Target, a bacterial acetolactate synthase (possibly a single domain of it): MNPHTLAQPAFAQHTLHIHAQPRPEVMERVLRVVRHRGFNLCALNMEQDCQQLRITVTVESVRPIQQLWSQLVKLVDVSRVDALEQQPRIRA

Starting nanobody: EVQLVESGGGLVQAGESLRLSCAASGSVGIIGEWGWYRQPPGKQREGVAAIYRNGATEYAESVKGRFAISKANAKNTVYLQMNSLRPEDTAVYYCKVREFRSTYWGQGTQVTVSS

Computed backbone of the complex, before any changes:
Amino acid sequence: MNPHTLAQPAFAQHTLHIHAQPRPEVMERVLRVVRHRGFNLCALNMEQDCQQLRITVTVESVRPIQQLWSQLVKLVDVSRVDALEQQPRIRA
Amino acid sequence: EVQLVESGGGLVQAGESLRLSCAASGSVGIIGEWGWYRQPPGKQREGVAAIYRNGATEYAESVKGRFAISKANAKNTVYLQMNSLRPEDTAVYYCKVREFRSTYWGQGTQVTVSS
């Protein structure tokens, strides 16, 4: 019997919906924050009209998603960041 | 957790003004959004105004130009200035605060506007 279980840190996958001003540099700032806070980008979608930019990012990390949320919500062009419920990943 | 206390409601006549306040206390973290909602008699709760951490605001069409939301971050307090009140503004007004995944509601304050 292994003295250590086969448990590994769970990668939690999180999806954030970001509502922002439709300015050209906003996407770059969002992605820079994601990388600098140690989150791996898994999926990205962007929708824009004349009044709003909506960015959907799916990320994974061992770090708490609250750390990313708190940094994104402080960005000057970001008005709101919504988080979906976390789904732990199970690996075979 | 976070407790919200509204104040400033009351009975006024049409055309008059009221200012509502909502103070957050307890274990207040980073607030991403403040909101005011109202529930008119016999109707569902509806959104009135929101202010986001970056200062951006949103209003229901029925109150644009008459109501103004503002915040004082140092006091963890949000305000709703209600001008040119109409009888249809009669409702219980609720404060809402959103942190990360947590939403908190106040107990409500009655606003009654007579003709």

The site spans a target helix carrying I65, Q66, W69, S70, V73 and K74, a strand from S79 to A83, and loop residues including Q21, D77 and V78. Numbering runs sequentially along each chain, without an antibody scheme. Every structure and outcome here is a computational prediction, not an experimental measurement.

Each mutant adds one substitution to the incumbent, the best design so far, which is initially the starting nanobody.

## Mutant 1: A56→V

A56→V, in CDR2, is predicted to leave binding essentially unchanged. Alanine only grazes target S79, and the larger valine only grazes target Q21. Neither packs firmly in this setting, and the incumbent keeps alanine.

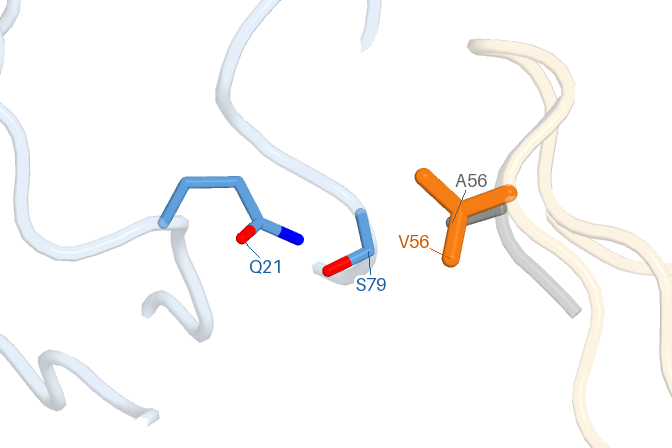
A56→V beside target Q21 and S79, with the old side chain in gray, the new one in orange and target residues in blue. Dashes in these pictures mark polar contacts in a single prediction; the discussion ignores those that don't recur across predictions.

## Mutant 2: Y52→G

Y52→G, also in CDR2, is expected to reduce affinity. The tyrosine lies against S79 and R80 of the target strand, whereas the glycine mutant cannot be placed with confidence. Removing the side chain presumably takes away a supporting surface, and Y52 stays.

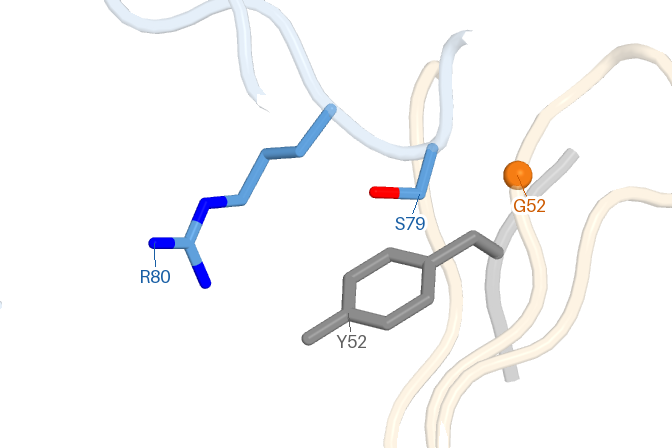
Y52→G near target S79 and R80.

## Mutant 3: R53→L

The CDR2 substitution R53→L is predicted to be tolerated, with no clear gain. Arginine rests on V73 of the target helix, and leucine touches both V73 and K74. The positive charge therefore seems dispensable, but the added packing brings no evident benefit. The incumbent stands.

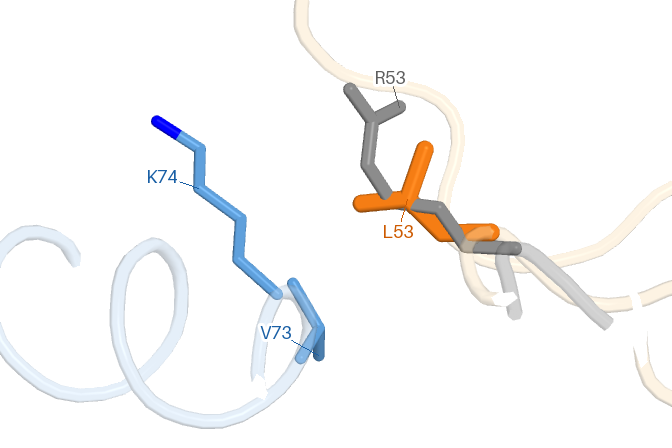
R53→L beside target V73 and K74.

## Mutant 4: F100→P

For F100→P, in CDR3, the predicted effect is strongly negative. Phenylalanine sits among target I65, Q66, W69 and A83, a largely nonpolar patch between helix and strand that suits an aromatic ring. The proline mutant has no reliable pose. Proline both removes that ring and constrains the backbone, and either could be responsible. F100 is retained.

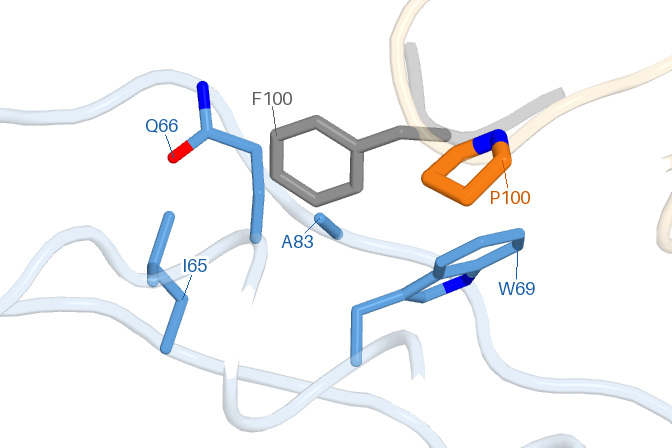
F100→P laid onto the earlier design's pose, with target I65, Q66, W69 and A83.

## Mutant 5: R98→Y

R98→Y, in CDR3, is predicted to diminish binding sharply. The arginine forms a salt bridge with target D82, despite lying near the like charge of target R80. With tyrosine, the model finds no convincing arrangement. The lost charge pair is a plausible cause, and the substitution is dropped.

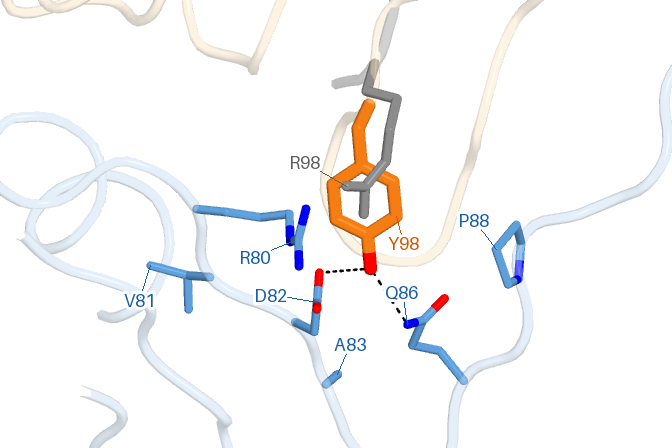
R98→Y near the target strand from R80 to A83.

## Mutant 6: R53→N

R53→N is predicted to boost binding. Asparagine rests on target V73 just as arginine does, and the new contacts appear elsewhere: binder E33 forms a salt bridge with target R80, and binder N54 hydrogen-bonds to the backbone of target L75.

Leucine also removes the charge without helping, so the benefit may come from a small polar residue letting its neighbours settle differently. This mutant becomes the incumbent.

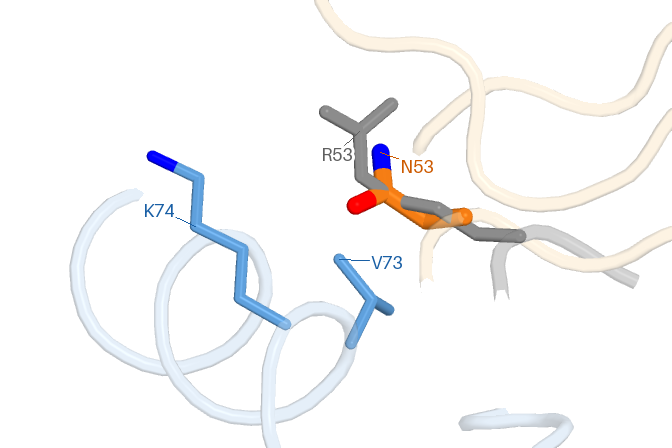
R53→N beside target V73 and K74.

## Mutant 7: N54→S

With N54→S in CDR2, the nanobody is predicted to bind more tightly. Asparagine hydrogen-bonds to the target backbone at L75 and V78, while serine keeps only the V78 bond. The contacts alone do not explain the gain, though a shorter side chain may fit this target loop more easily. S54 joins N53 in the incumbent.

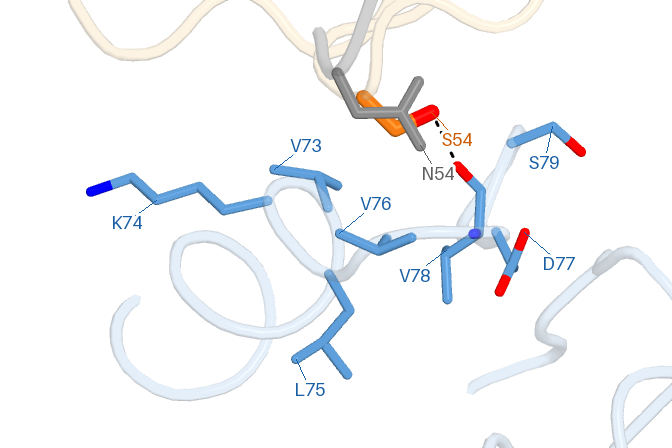
N54→S along the target segment from V73 to S79.

## Mutant 8: Y52→Q

Y52→Q is predicted to be highly damaging. Tyrosine's packing on target S79 and R80 gives way to an uncertain pose. Glutamine can form hydrogen bonds, but it lacks the broad, rigid face that probably suits this stretch of strand. The incumbent is unchanged.

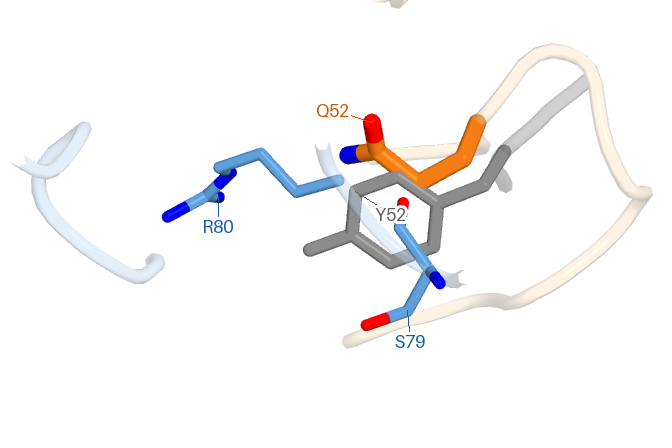
Y52→Q near target S79 and R80.

## Mutant 9: A56→V

A56→V, now made alongside N53 and S54, is expected to enhance affinity. Where alanine just brushes target S79, valine packs against target Q21 and D77. Binder R98 also gains packing against target R80.

The same substitution is neutral in the starting design, so the intervening CDR2 changes probably position valine to make use of its extra bulk. A side chain's value depends on its neighbours. V56 is carried forward.

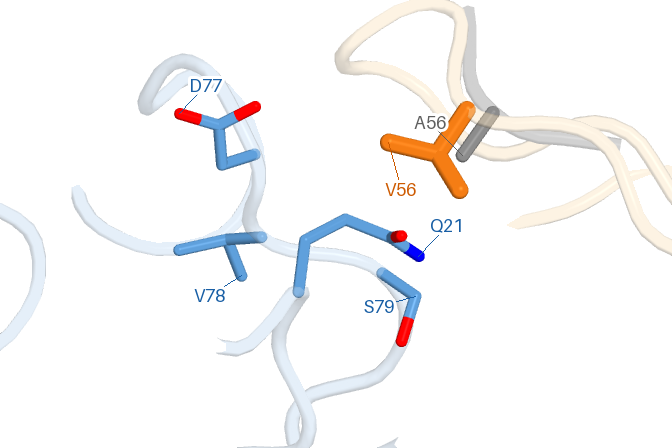
A56→V with target Q21, D77, V78 and S79.

## Mutant 10: R98→W

R98→W is expected to reduce affinity greatly. The incumbent's arginine packs along target R80 and pairs with target D82. Tryptophan lies against target W69, R80 and V81 but cannot form the salt bridge. Broader packing apparently does not make up for that loss, so R98 remains.

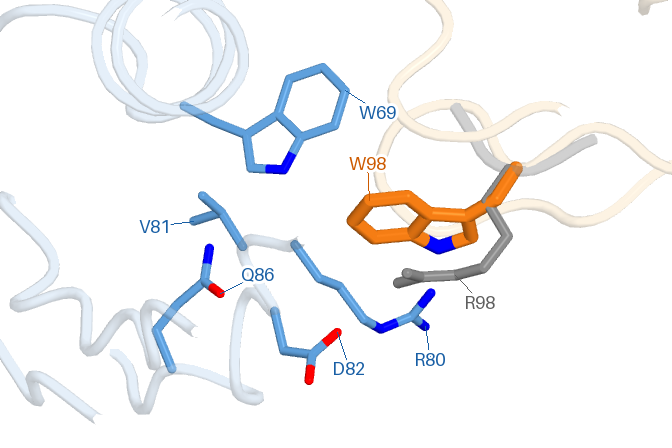
R98→W with target W69, R80, V81 and D82.

## Mutant 11: V56→P

The predicted effect of V56→P is severely negative. Valine's contacts with target Q21 and D77 are replaced by proline's contact with target S79. The pose shifts, and binder S54 loses a backbone-to-backbone hydrogen bond that it makes with target V73 in the incumbent. Proline's restricted backbone may distort CDR2, and valine is kept.

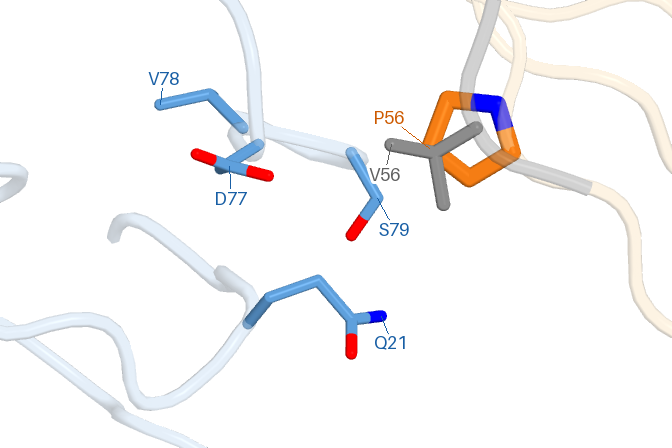
V56→P with target Q21, D77, V78 and S79.

## Mutant 12: K96→R

K96→R, in CDR3, is predicted to diminish binding. Lysine has no consistent contact with the target, while arginine brings its positive charge close to target R80. Repulsion without a compensating salt bridge is the likely cost of this seemingly conservative swap. K96 stays.

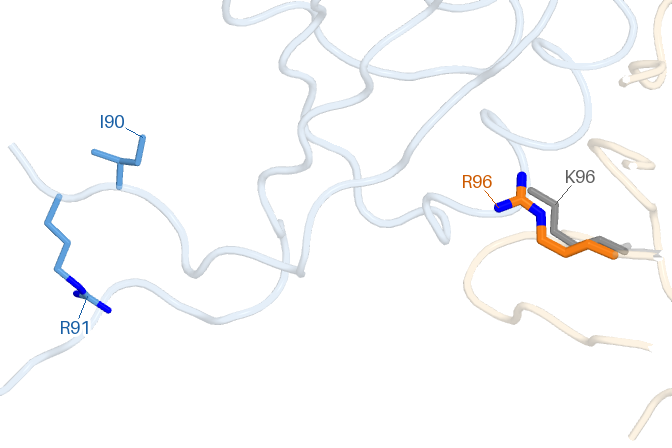
K96→R with target I90 and R91.

## Mutant 13: I30→M

I30→M, in CDR1, is expected to make little difference to affinity. Isoleucine leans on target W69, and the longer methionine also reaches target S70 and K74. Either hydrophobic side chain seems adequate against the tryptophan, with little to gain from its polar neighbours. The incumbent retains isoleucine.

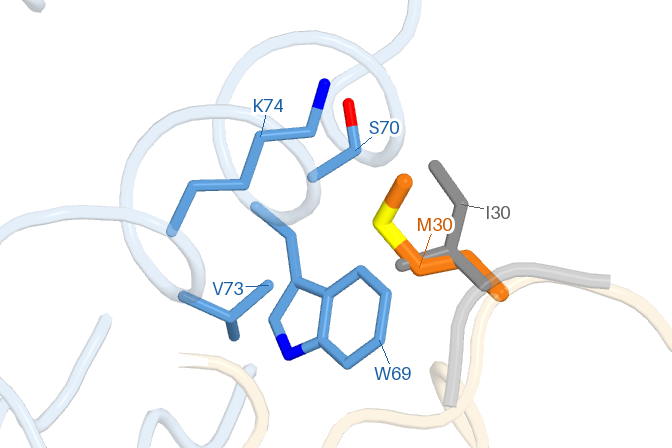
I30→M beside target W69, S70, V73 and K74.

## Mutant 14: Y52→E

The Y52→E mutant is predicted to bind far more weakly. Glutamate could in principle pair with target R80, against which tyrosine packs along with target S79, yet no dependable pose emerges. A complementary charge seems a poor replacement for the ring, and the mutant is set aside.

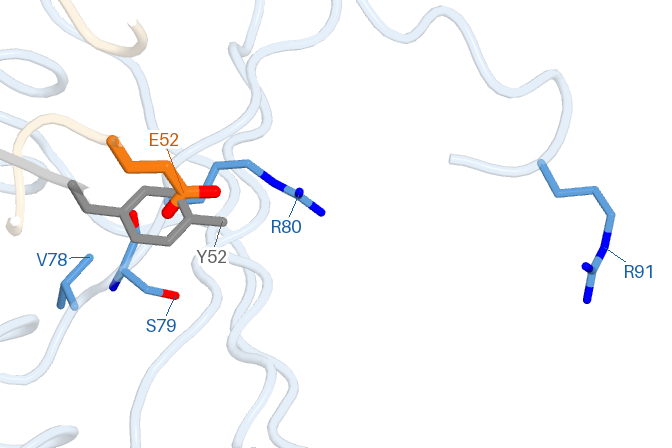
Y52→E near target V78, S79 and R80.

## Mutant 15: R98→P

R98→P is predicted to be very damaging. Arginine's salt bridge to target D82 and packing on target R80 give way to a complex that cannot be modelled confidently. Proline may also bend CDR3, but what it shares with tyrosine and tryptophan is the missing positive charge. The incumbent holds.

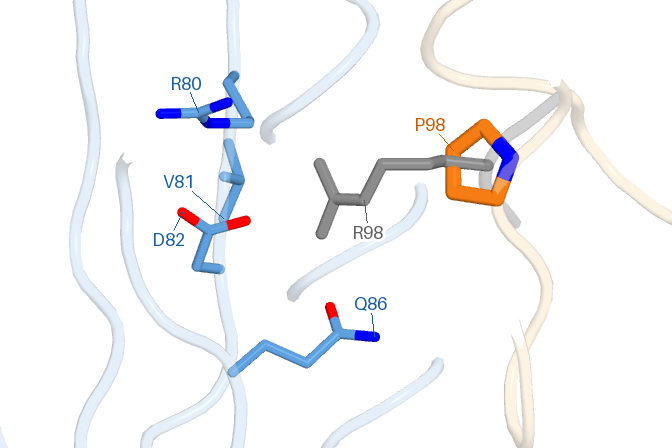
R98→P laid onto the earlier design's pose, with target R80, V81 and D82.

## Mutant 16: S54→N

S54→N, which restores the original residue, is expected to reduce affinity substantially. With serine, this position bonds to the target backbone at V73 and V78. With asparagine, the partners are L75 and V78, and binder V56 loses its packing on target D77. This suggests that the smaller residue helps seat its neighbour, and S54 is retained.

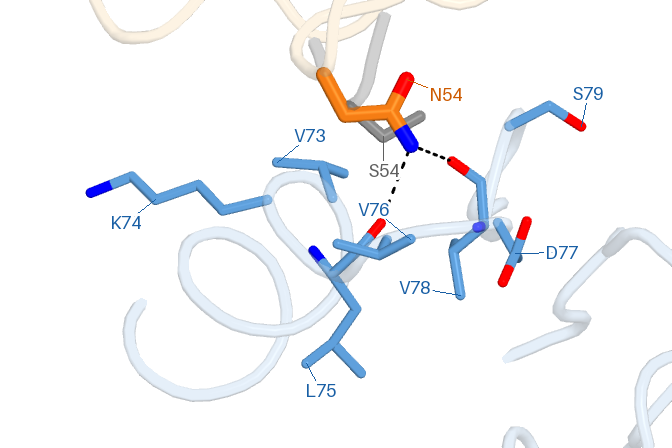
S54→N along the target segment from V73 to S79.

## Mutant 17: Y52→R

Y52→R is predicted to cause a large loss of binding. Tyrosine's contacts with target S79 and R80 are again replaced by an unreliable pose. Repulsion from target R80 could contribute, but neutral and acidic replacements also fare badly, so the missing aromatic ring is the simpler explanation. Y52 is kept.

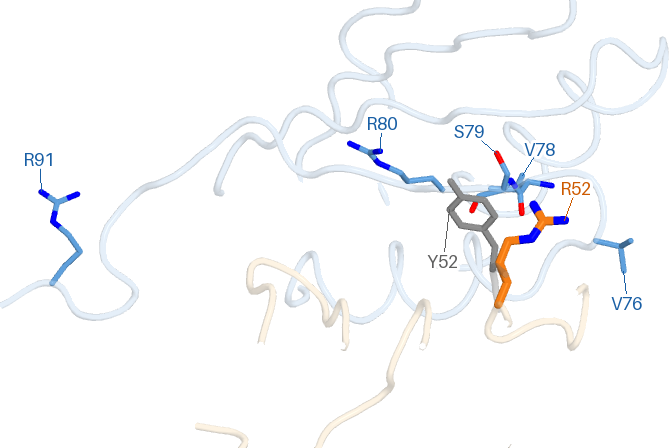
Y52→R near target V78, S79 and R80.

## What the target wants

The best design overall carries R53→N, N54→S and A56→V: EVQLVESGGGLVQAGESLRLSCAASGSVGIIGEWGWYRQPPGKQREGVAAIYNSGVTEYAESVKGRFAISKANAKNTVYLQMNSLRPEDTAVYYCKVREFRSTYWGQGTQVTVSS

It is predicted to bind much more tightly than the starting nanobody, although confidence in its modelled interface is only moderate.

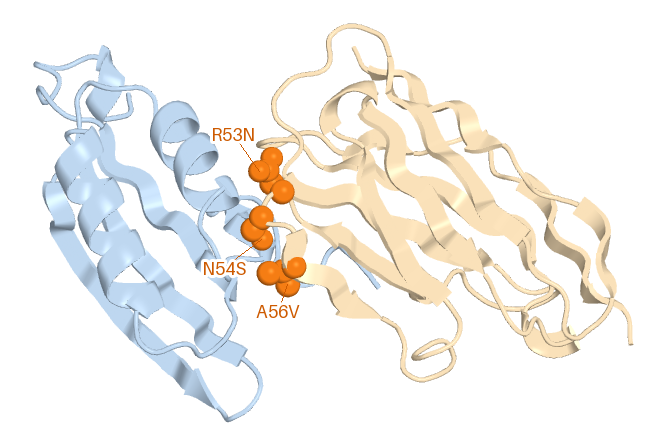
The whole final complex, with the target in pale blue, the binder in pale orange and the side chains that differ from the start as orange spheres.

The predictions favor keeping three binder anchors: the aromatic Y52 against target S79 and R80, the positive R98 paired with target D82, and the bulky, nonpolar F100 among target I65, Q66, W69 and A83. The evidence for F100 is thinnest, since only proline is tried there. At binder position 30, either isoleucine or methionine serves against target W69.

In CDR2, they favor compact side chains working together: asparagine at 53 on target V73, serine at 54 bonding to the target backbone, and, with those in place, valine at 56 against target Q21 and D77.

They disfavor giving up the ring at binder position 52 or the charge at 98, placing proline at 56, 98 or 100, and bringing an arginine at 96 toward target R80. Touching more of the target is not in itself enough to improve predicted binding.